The target is a DM10 domain-containing protein.

Target sequence: MELGAILGLYGRMVAMTEARDYAMSFLRDHAVFAIFRRTAETPLYRIEKRPSLRNKQGQYALIGAEGQVLKRGHELAQVLRVIERKLIRAVD

Starting antibody Fv, with heavy chain (HC) and light chain (LC) each numbered sequentially: VH: EVQLQQSGAEIVRSGASVKLSCAASGFTFTALFFHWVKQRPEQGLEWIGWIFPGFDSIAYAPKFQGKATMTADTSSNTAYLQLSRLTSEDTAVYFCNGQLNLSSRSVGSYWGQGTTLTVSS VL: DVLMTQTPLSLPVSLGDQASISCRSSQSLPDGLGFFTLEWYLQKPGQSPKLLIYKASNRFSGVPDRFSGSGSGTDFTLKISRVEAEDLGVYYCFQSRDIRGTFGGGTKLEIK

Structure prediction before any mutation:
Amino acid sequence: MELGAILGLYGRMVAMTEARDYAMSFLRDHAVFAIFRRTAETPLYRIEKRPSLRNKQGQYALIGAEGQVLKRGHELAQVLRVIERKLIRAVD
Amino acid sequence: EVQLQQSGAEIVRSGASVKLSCAASGFTFTALFFHWVKQRPEQGLEWIGWIFPGFDSIAYAPKFQGKATMTADTSSNTAYLQLSRLTSEDTAVYFCNGQLNLSSRSVGSYWGQGTTLTVSS
Amino acid sequence: DVLMTQTPLSLPVSLGDQASISCRSSQSLPDGLGFFTLEWYLQKPGQSPKLLIYKASNRFSGVPDRFSGSGSGTDFTLKISRVEAEDLGVYYCFQSRDIRGTFGGGTKLEIK
């Protein structure tokens, strides 16, 4: 269910030529889905899940290309919406 | 060298339930998609669903909603398939497949040996 | 659901022949940049299926170069340039574009 939302967004980004590669990373304390505009570049976005933060600022984070936290939240949709809004802007 | 070892053959009465297992080794368990695939005697492959422990994610084929329940146990690196209210139509070989899909440019595919389930009346 | 239609159902050949197997999807499938794409599998008698082609056209590790996959959108083809005895079995296409997978009906490659 969660992964389906990420993969759906990534698929739309590929169709819009806003992404060309992805990578996933699984560590003891978190998981990351990285989205790349072009292969072998710094990731455009990292979608991070840290279960230990579930009862604090929220377990989901969106991290930008410069390593900055663009959004943190308790629900995956909150962080994905940041990307979705930027895709709308890119079309305009 | 990912290896998937499935549980042994089962003979189970109609109406009962069964739980099949697929033990994974040789790679990080949470990085694999575990697909379950059914093959009735002399018939083609049917996709049941996948479970991805890395994101606690599951997808089922509509035909198997309510029939199949997939679970995963990260402490034992084992994926499970439970089949309920068994009928003769559930008599089949059940395969697990571990899919490694860490980037858009590569894939890993690892198959268990299959488990034969026979449902007796 | 995405329906996968595979033709022919049976493909009798002589060793050394070219073989061509077709798979058509009811909906367009993503190209090789997507997460879920078109795959081809071979199942030999009494064995588990084995991956041959992933992301429509890439040969999996250890697959001989006589196998090639092509196609995009809704039409996909697997070709074997010179059939060998070890190539006999049932070939399946598989897709999972909308998180739910579907196999084609299978094509049995067999000796005339």

All structures and binding effects here are model predictions, and experiments might show otherwise.

The first mutant combines HC T30N with LC I99L and ranks higher than the starting design. In CDR-L3, Ile99 only grazes target Gly4, whereas leucine, branching farther from the backbone, packs against target Met1 and Leu7. HC residue 30 stays at the edge of target Phe26. Elsewhere, HC Trp50 gains target Met1 and HC Phe55 gains target Val32 and Phe33, while HC Ser104 loosens its hold on target Asp21 and Tyr22. Added hydrophobic contact is a plausible cause, though neither change is tested alone. Both are carried forward.

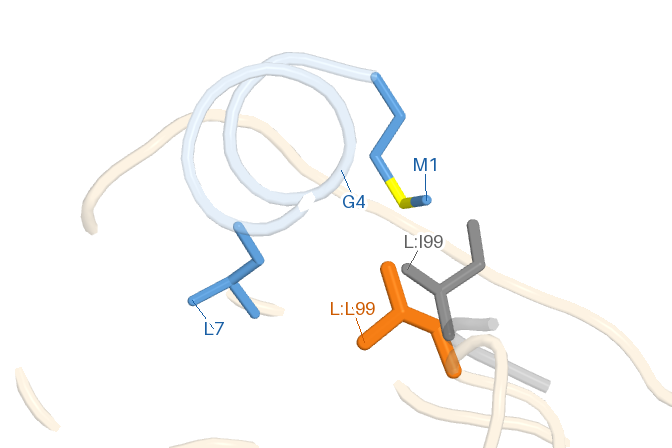
LC I99L beside target Met1, Gly4 and Leu7, with the old side chain gray, the new one orange and target residues blue. In every panel, a dashed line is a polar contact in that particular model; some don't hold up in repeat predictions, and the text doesn't count them.

With HC S104P, the design is predicted to bind far better than the running best. This CDR-H3 serine hydrogen-bonds to target Asp21; proline gives up that bond and lies against target Tyr22, while HC Ser103 loses its packing on target Ala23. Proline often pairs well with aromatic rings and also restricts the backbone, and either property could outweigh a lost hydrogen bond. The proline is kept.

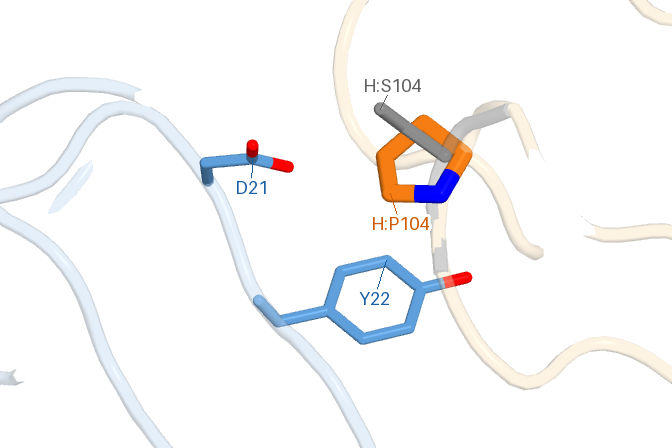
HC S104P with target Asp21 and Tyr22.

Pairing HC F33L with HC F55K gives a mutant far less likely to bind, by the model, and no reliable pose emerges. In the running best, HC Phe33 touches target Leu3 and Met24, while Phe55 of CDR-H2 covers target Ile6, Met24, Phe26, Ala31, Val32, Phe33 and Lys49. A lysine there would bring charge onto a largely nonpolar patch, near another lysine. The smaller side chain at HC 33 may also contribute.

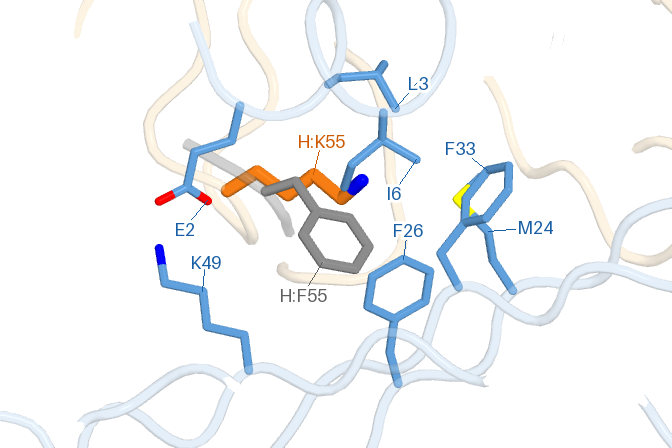
HC F55K laid onto the earlier design's pose, with target Glu2, Leu3, Ile6, Met24, Phe26, Phe33 and Lys49.

The combination of HC T28E, LC F36Y and LC L99A ranks far lower, and its position on the target is uncertain. HC Thr28 only brushes target Phe26, and LC Phe36 has no persistent contact in the running best. Suspicion therefore falls on LC 99, where alanine would be too short to replace leucine's packing against target Met1 and Leu7, but the other changes cannot be excluded.

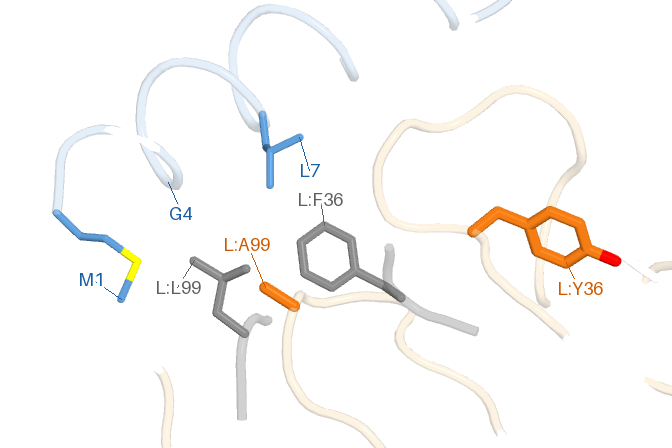
LC L99A and F36Y with target Met1, Gly4 and Leu7.

A mutant carrying HC F52L, F55L and R105N is expected to be a much weaker binder, and the model cannot place it with confidence. HC Phe52 rests on target Leu3, Met24 and Phe26, adjoining the patch under HC Phe55. Leucines preserve hydrophobicity but lack the broad, flat faces of these rings. Asparagine also cannot maintain the salt bridge from HC Arg105 to target Asp21. Any of these losses could matter.

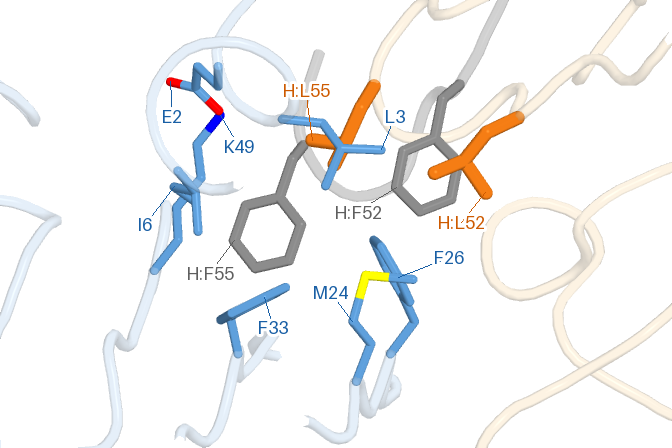
HC F55L and F52L with target Glu2, Leu3, Ile6, Met24, Phe26, Phe33 and Lys49.

HC T28P together with HC S106T leaves the ranking about level. Proline, like threonine, makes only glancing contact with target Phe26, and neither residue at HC 106 engages the target steadily. These peripheral sites appear to tolerate the pair, and the running best stays as it is.

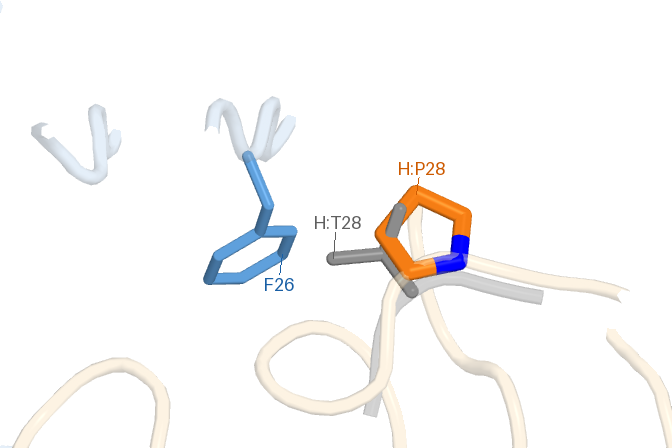
HC T28P beside target Phe26.

On its own, HC S103T is inferior by the score. Serine lies at the fringe of target Tyr22 and Ala23, and threonine packs against Ala23. The added contact does not explain the decline. One possibility is that branching close to the backbone disturbs this part of CDR-H3, beside the main-chain hydrogen bond between HC Leu102 and target Met24.

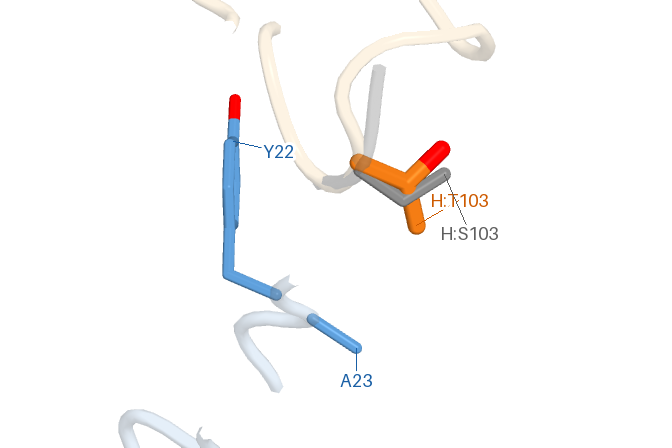
HC S103T with target Tyr22 and Ala23.

When HC G54S, F55L and S57P are introduced in CDR-H2, predicted binding is far worse, with no dependable pose. HC Ser57 packs against target Met1 and Leu3 and hydrogen-bonds to the backbone of Glu2 and Leu3, at the start of a helix. Proline has neither a hydroxyl nor an amide hydrogen to offer there. The mutant also loses the ring at HC 55 and the flexibility of HC Gly54, close to target Phe26 and Ala31, so the cause cannot be narrowed to one change.

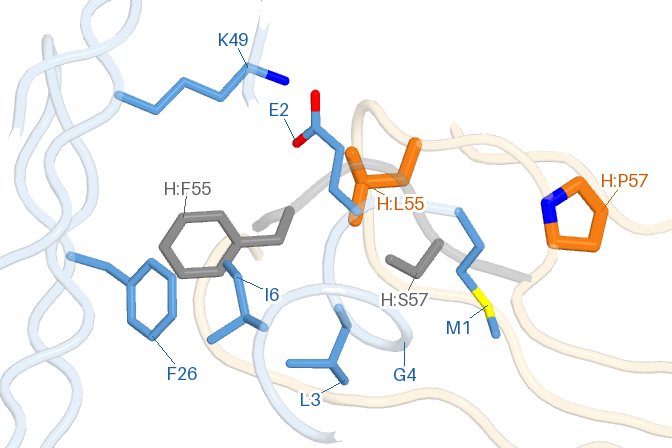
HC F55L and S57P laid onto the earlier design's pose, with target Met1, Glu2, Leu3, Gly4, Ile6, Phe26 and Lys49.

The single change HC V107L ranks far below the running best. Neither valine nor leucine contacts the target consistently, yet other interactions disappear: HC Phe55 leaves target Met24, HC Ser57 loses its hydrogen bond to the target Glu2 backbone, and HC Asn101 loses its bond to target Tyr22. The effect seems indirect, perhaps because the larger side chain reshapes CDR-H3 and shifts how the antibody sits.

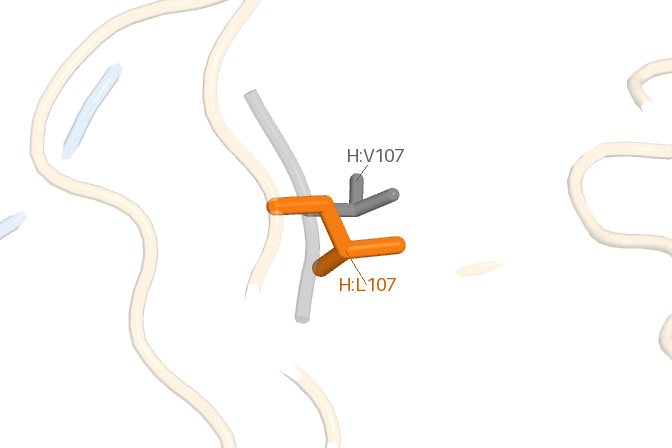
HC V107L, with the old binder laid onto the new pose and no target residue near enough to draw.

Together, HC N101Q, HC S106T and LC D98N make a mutant that is more likely to bind, by the model. HC Asn101 hydrogen-bonds to target Tyr22, whereas glutamine only skims Tyr22 and Met24, so that bond is evidently dispensable here. HC 106 and LC 98 make no lasting target contact before or after. The contacts leave the gain unexplained, and all three changes pass into the new running best.

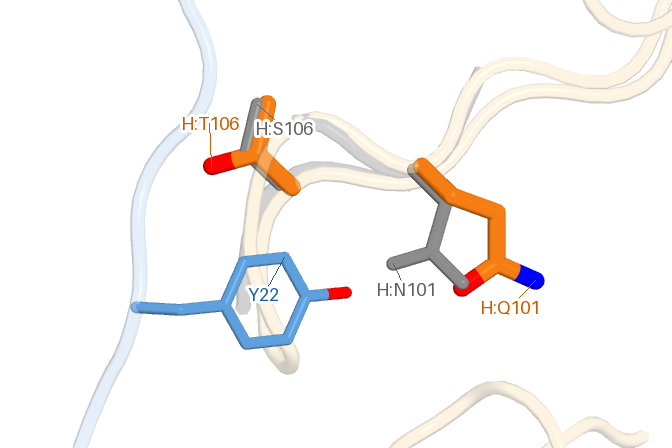
HC N101Q and S106T with target Tyr22.

Adding HC S103T, HC G108D and LC L33N yields a design far inferior by the score. In CDR-L1, Leu33 packs against Tyr10 and Val14 on the target helix, while asparagine merely grazes Val14. HC Thr103, already unfavorable alone, remains marginal to target Tyr22 and Ala23. HC Asp108 has no steady target contact, but replacing glycine with a charged residue could strain CDR-H3. HC Phe55 picks up target Leu3, evidently without compensating.

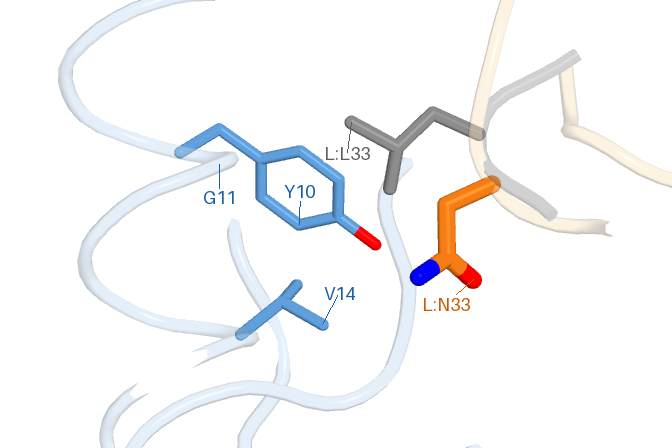
LC L33N with target Tyr10, Gly11 and Val14.

The mutant with HC S103L and LC L33Y is predicted to bind much worse, and its pose is unresolved. Both changes add bulk, one beside target Tyr22 and Ala23 and the other against target Tyr10 and Val14. Crowding at either site is conceivable, and the result fits the earlier hint that HC 103 prefers serine.

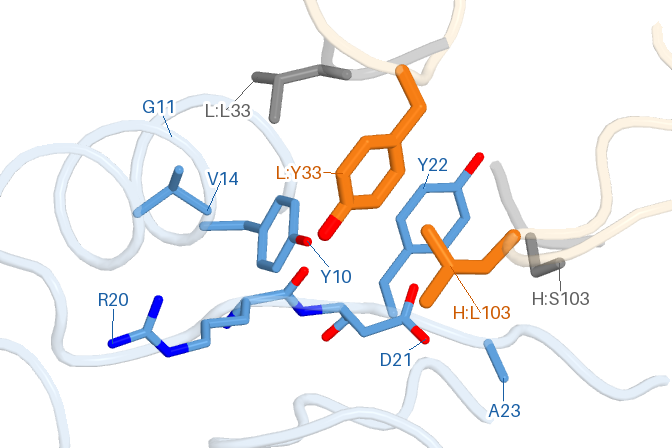
LC L33Y and HC S103L laid onto the earlier design's pose, with target Tyr10, Gly11, Val14, Arg20, Asp21, Tyr22 and Ala23.

Tested alone, LC L33N ranks about the same as the running best and is not adopted. Asparagine still packs against target Tyr10, and losing Val14 seems to cost little. The large drop in the earlier triple mutant therefore probably stems from HC S103T, HC G108D or the combination.

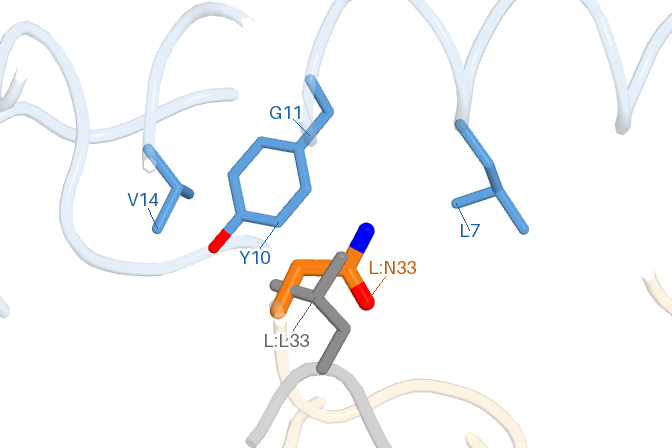
LC L33N with target Leu7, Tyr10, Gly11 and Val14.

HC D56R is expected to make a weaker binder. HC Asp56 lies near the like charge of target Glu2, so reversing it might seem helpful, but arginine forms no salt bridge and only brushes Glu2 and Lys49. It may exchange one repulsion for another, since target Lys49 is positive.

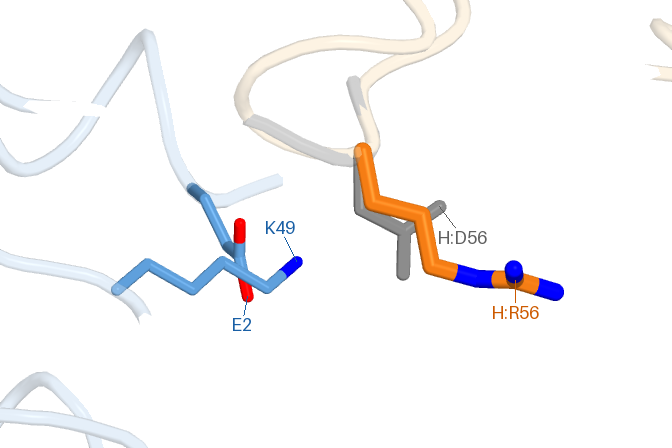
HC D56R with target Glu2 and Lys49.

With HC S57A, HC R105H and LC L33S, the design ranks far lower. HC Ala57 packs against target Met1 and Leu3 but loses serine's hydrogen bonds to the Glu2 and Leu3 backbone. HC His105 scarcely reaches target Asp21, ending the salt bridge, and LC Ser33 retains only faint contact around target Tyr10 and Val14. HC Phe55 trades target Val32 and Lys49 for Leu3, and HC Pro104 gains target Asp21. Since LC 33 tolerates asparagine, the lost polar interactions are the likelier cause, though none of these changes is isolated.

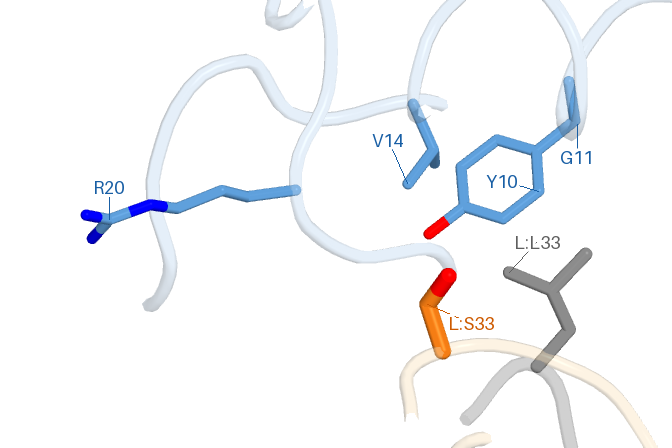
LC L33S with target Tyr10, Gly11, Val14 and Arg20.

The overall best design carries HC T30N, N101Q, S104P and S106T with LC D98N and I99L. It is predicted to bind far better than the start, with a confidently modelled interface.

Final sequence: VH: EVQLQQSGAEIVRSGASVKLSCAASGFTFNALFFHWVKQRPEQGLEWIGWIFPGFDSIAYAPKFQGKATMTADTSSNTAYLQLSRLTSEDTAVYFCNGQLQLSPRTVGSYWGQGTTLTVSS VL: DVLMTQTPLSLPVSLGDQASISCRSSQSLPDGLGFFTLEWYLQKPGQSPKLLIYKASNRFSGVPDRFSGSGSGTDFTLKISRVEAEDLGVYYCFQSRNLRGTFGGGTKLEIK

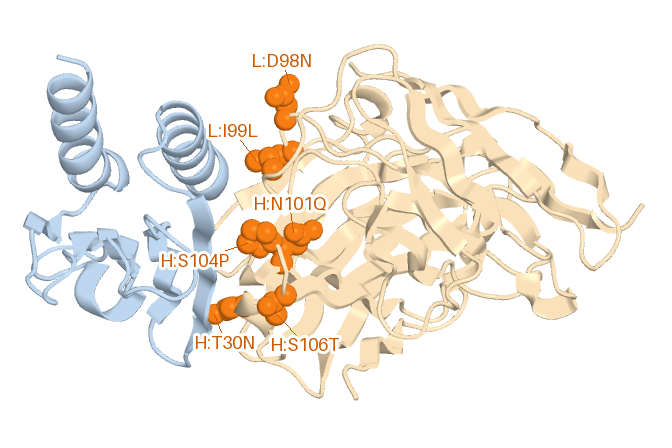
The final complex, with the target pale blue, the binder pale orange and side chains that differ from the start as orange spheres.

For this target, the predictions favor broad hydrophobic coverage of the surface around Leu3, Met24 and Phe26, supplied by phenylalanines at HC 33, 52 and 55. HC Trp50 and LC Leu99 cover target Met1, and LC Phe35 lies against target Leu7, Tyr22 and Met24. Along the target strand, HC Leu102 provides packing and a backbone hydrogen bond, and proline at HC 104, against target Tyr22, is the clearest single improvement. The favored designs also retain serine at HC 57 for the target's Glu2 and Leu3 backbone, and arginine at HC 105 for target Asp21.

The predictions argue against enlarging HC Ser103 or Val107 and against arginine at HC 56. On evidence from combined changes only, they also discourage replacing the HC phenylalanines, shortening LC Leu99 or removing those polar anchors. There is more latitude at HC 28 and 106, and at LC 33, where leucine or asparagine serves about equally.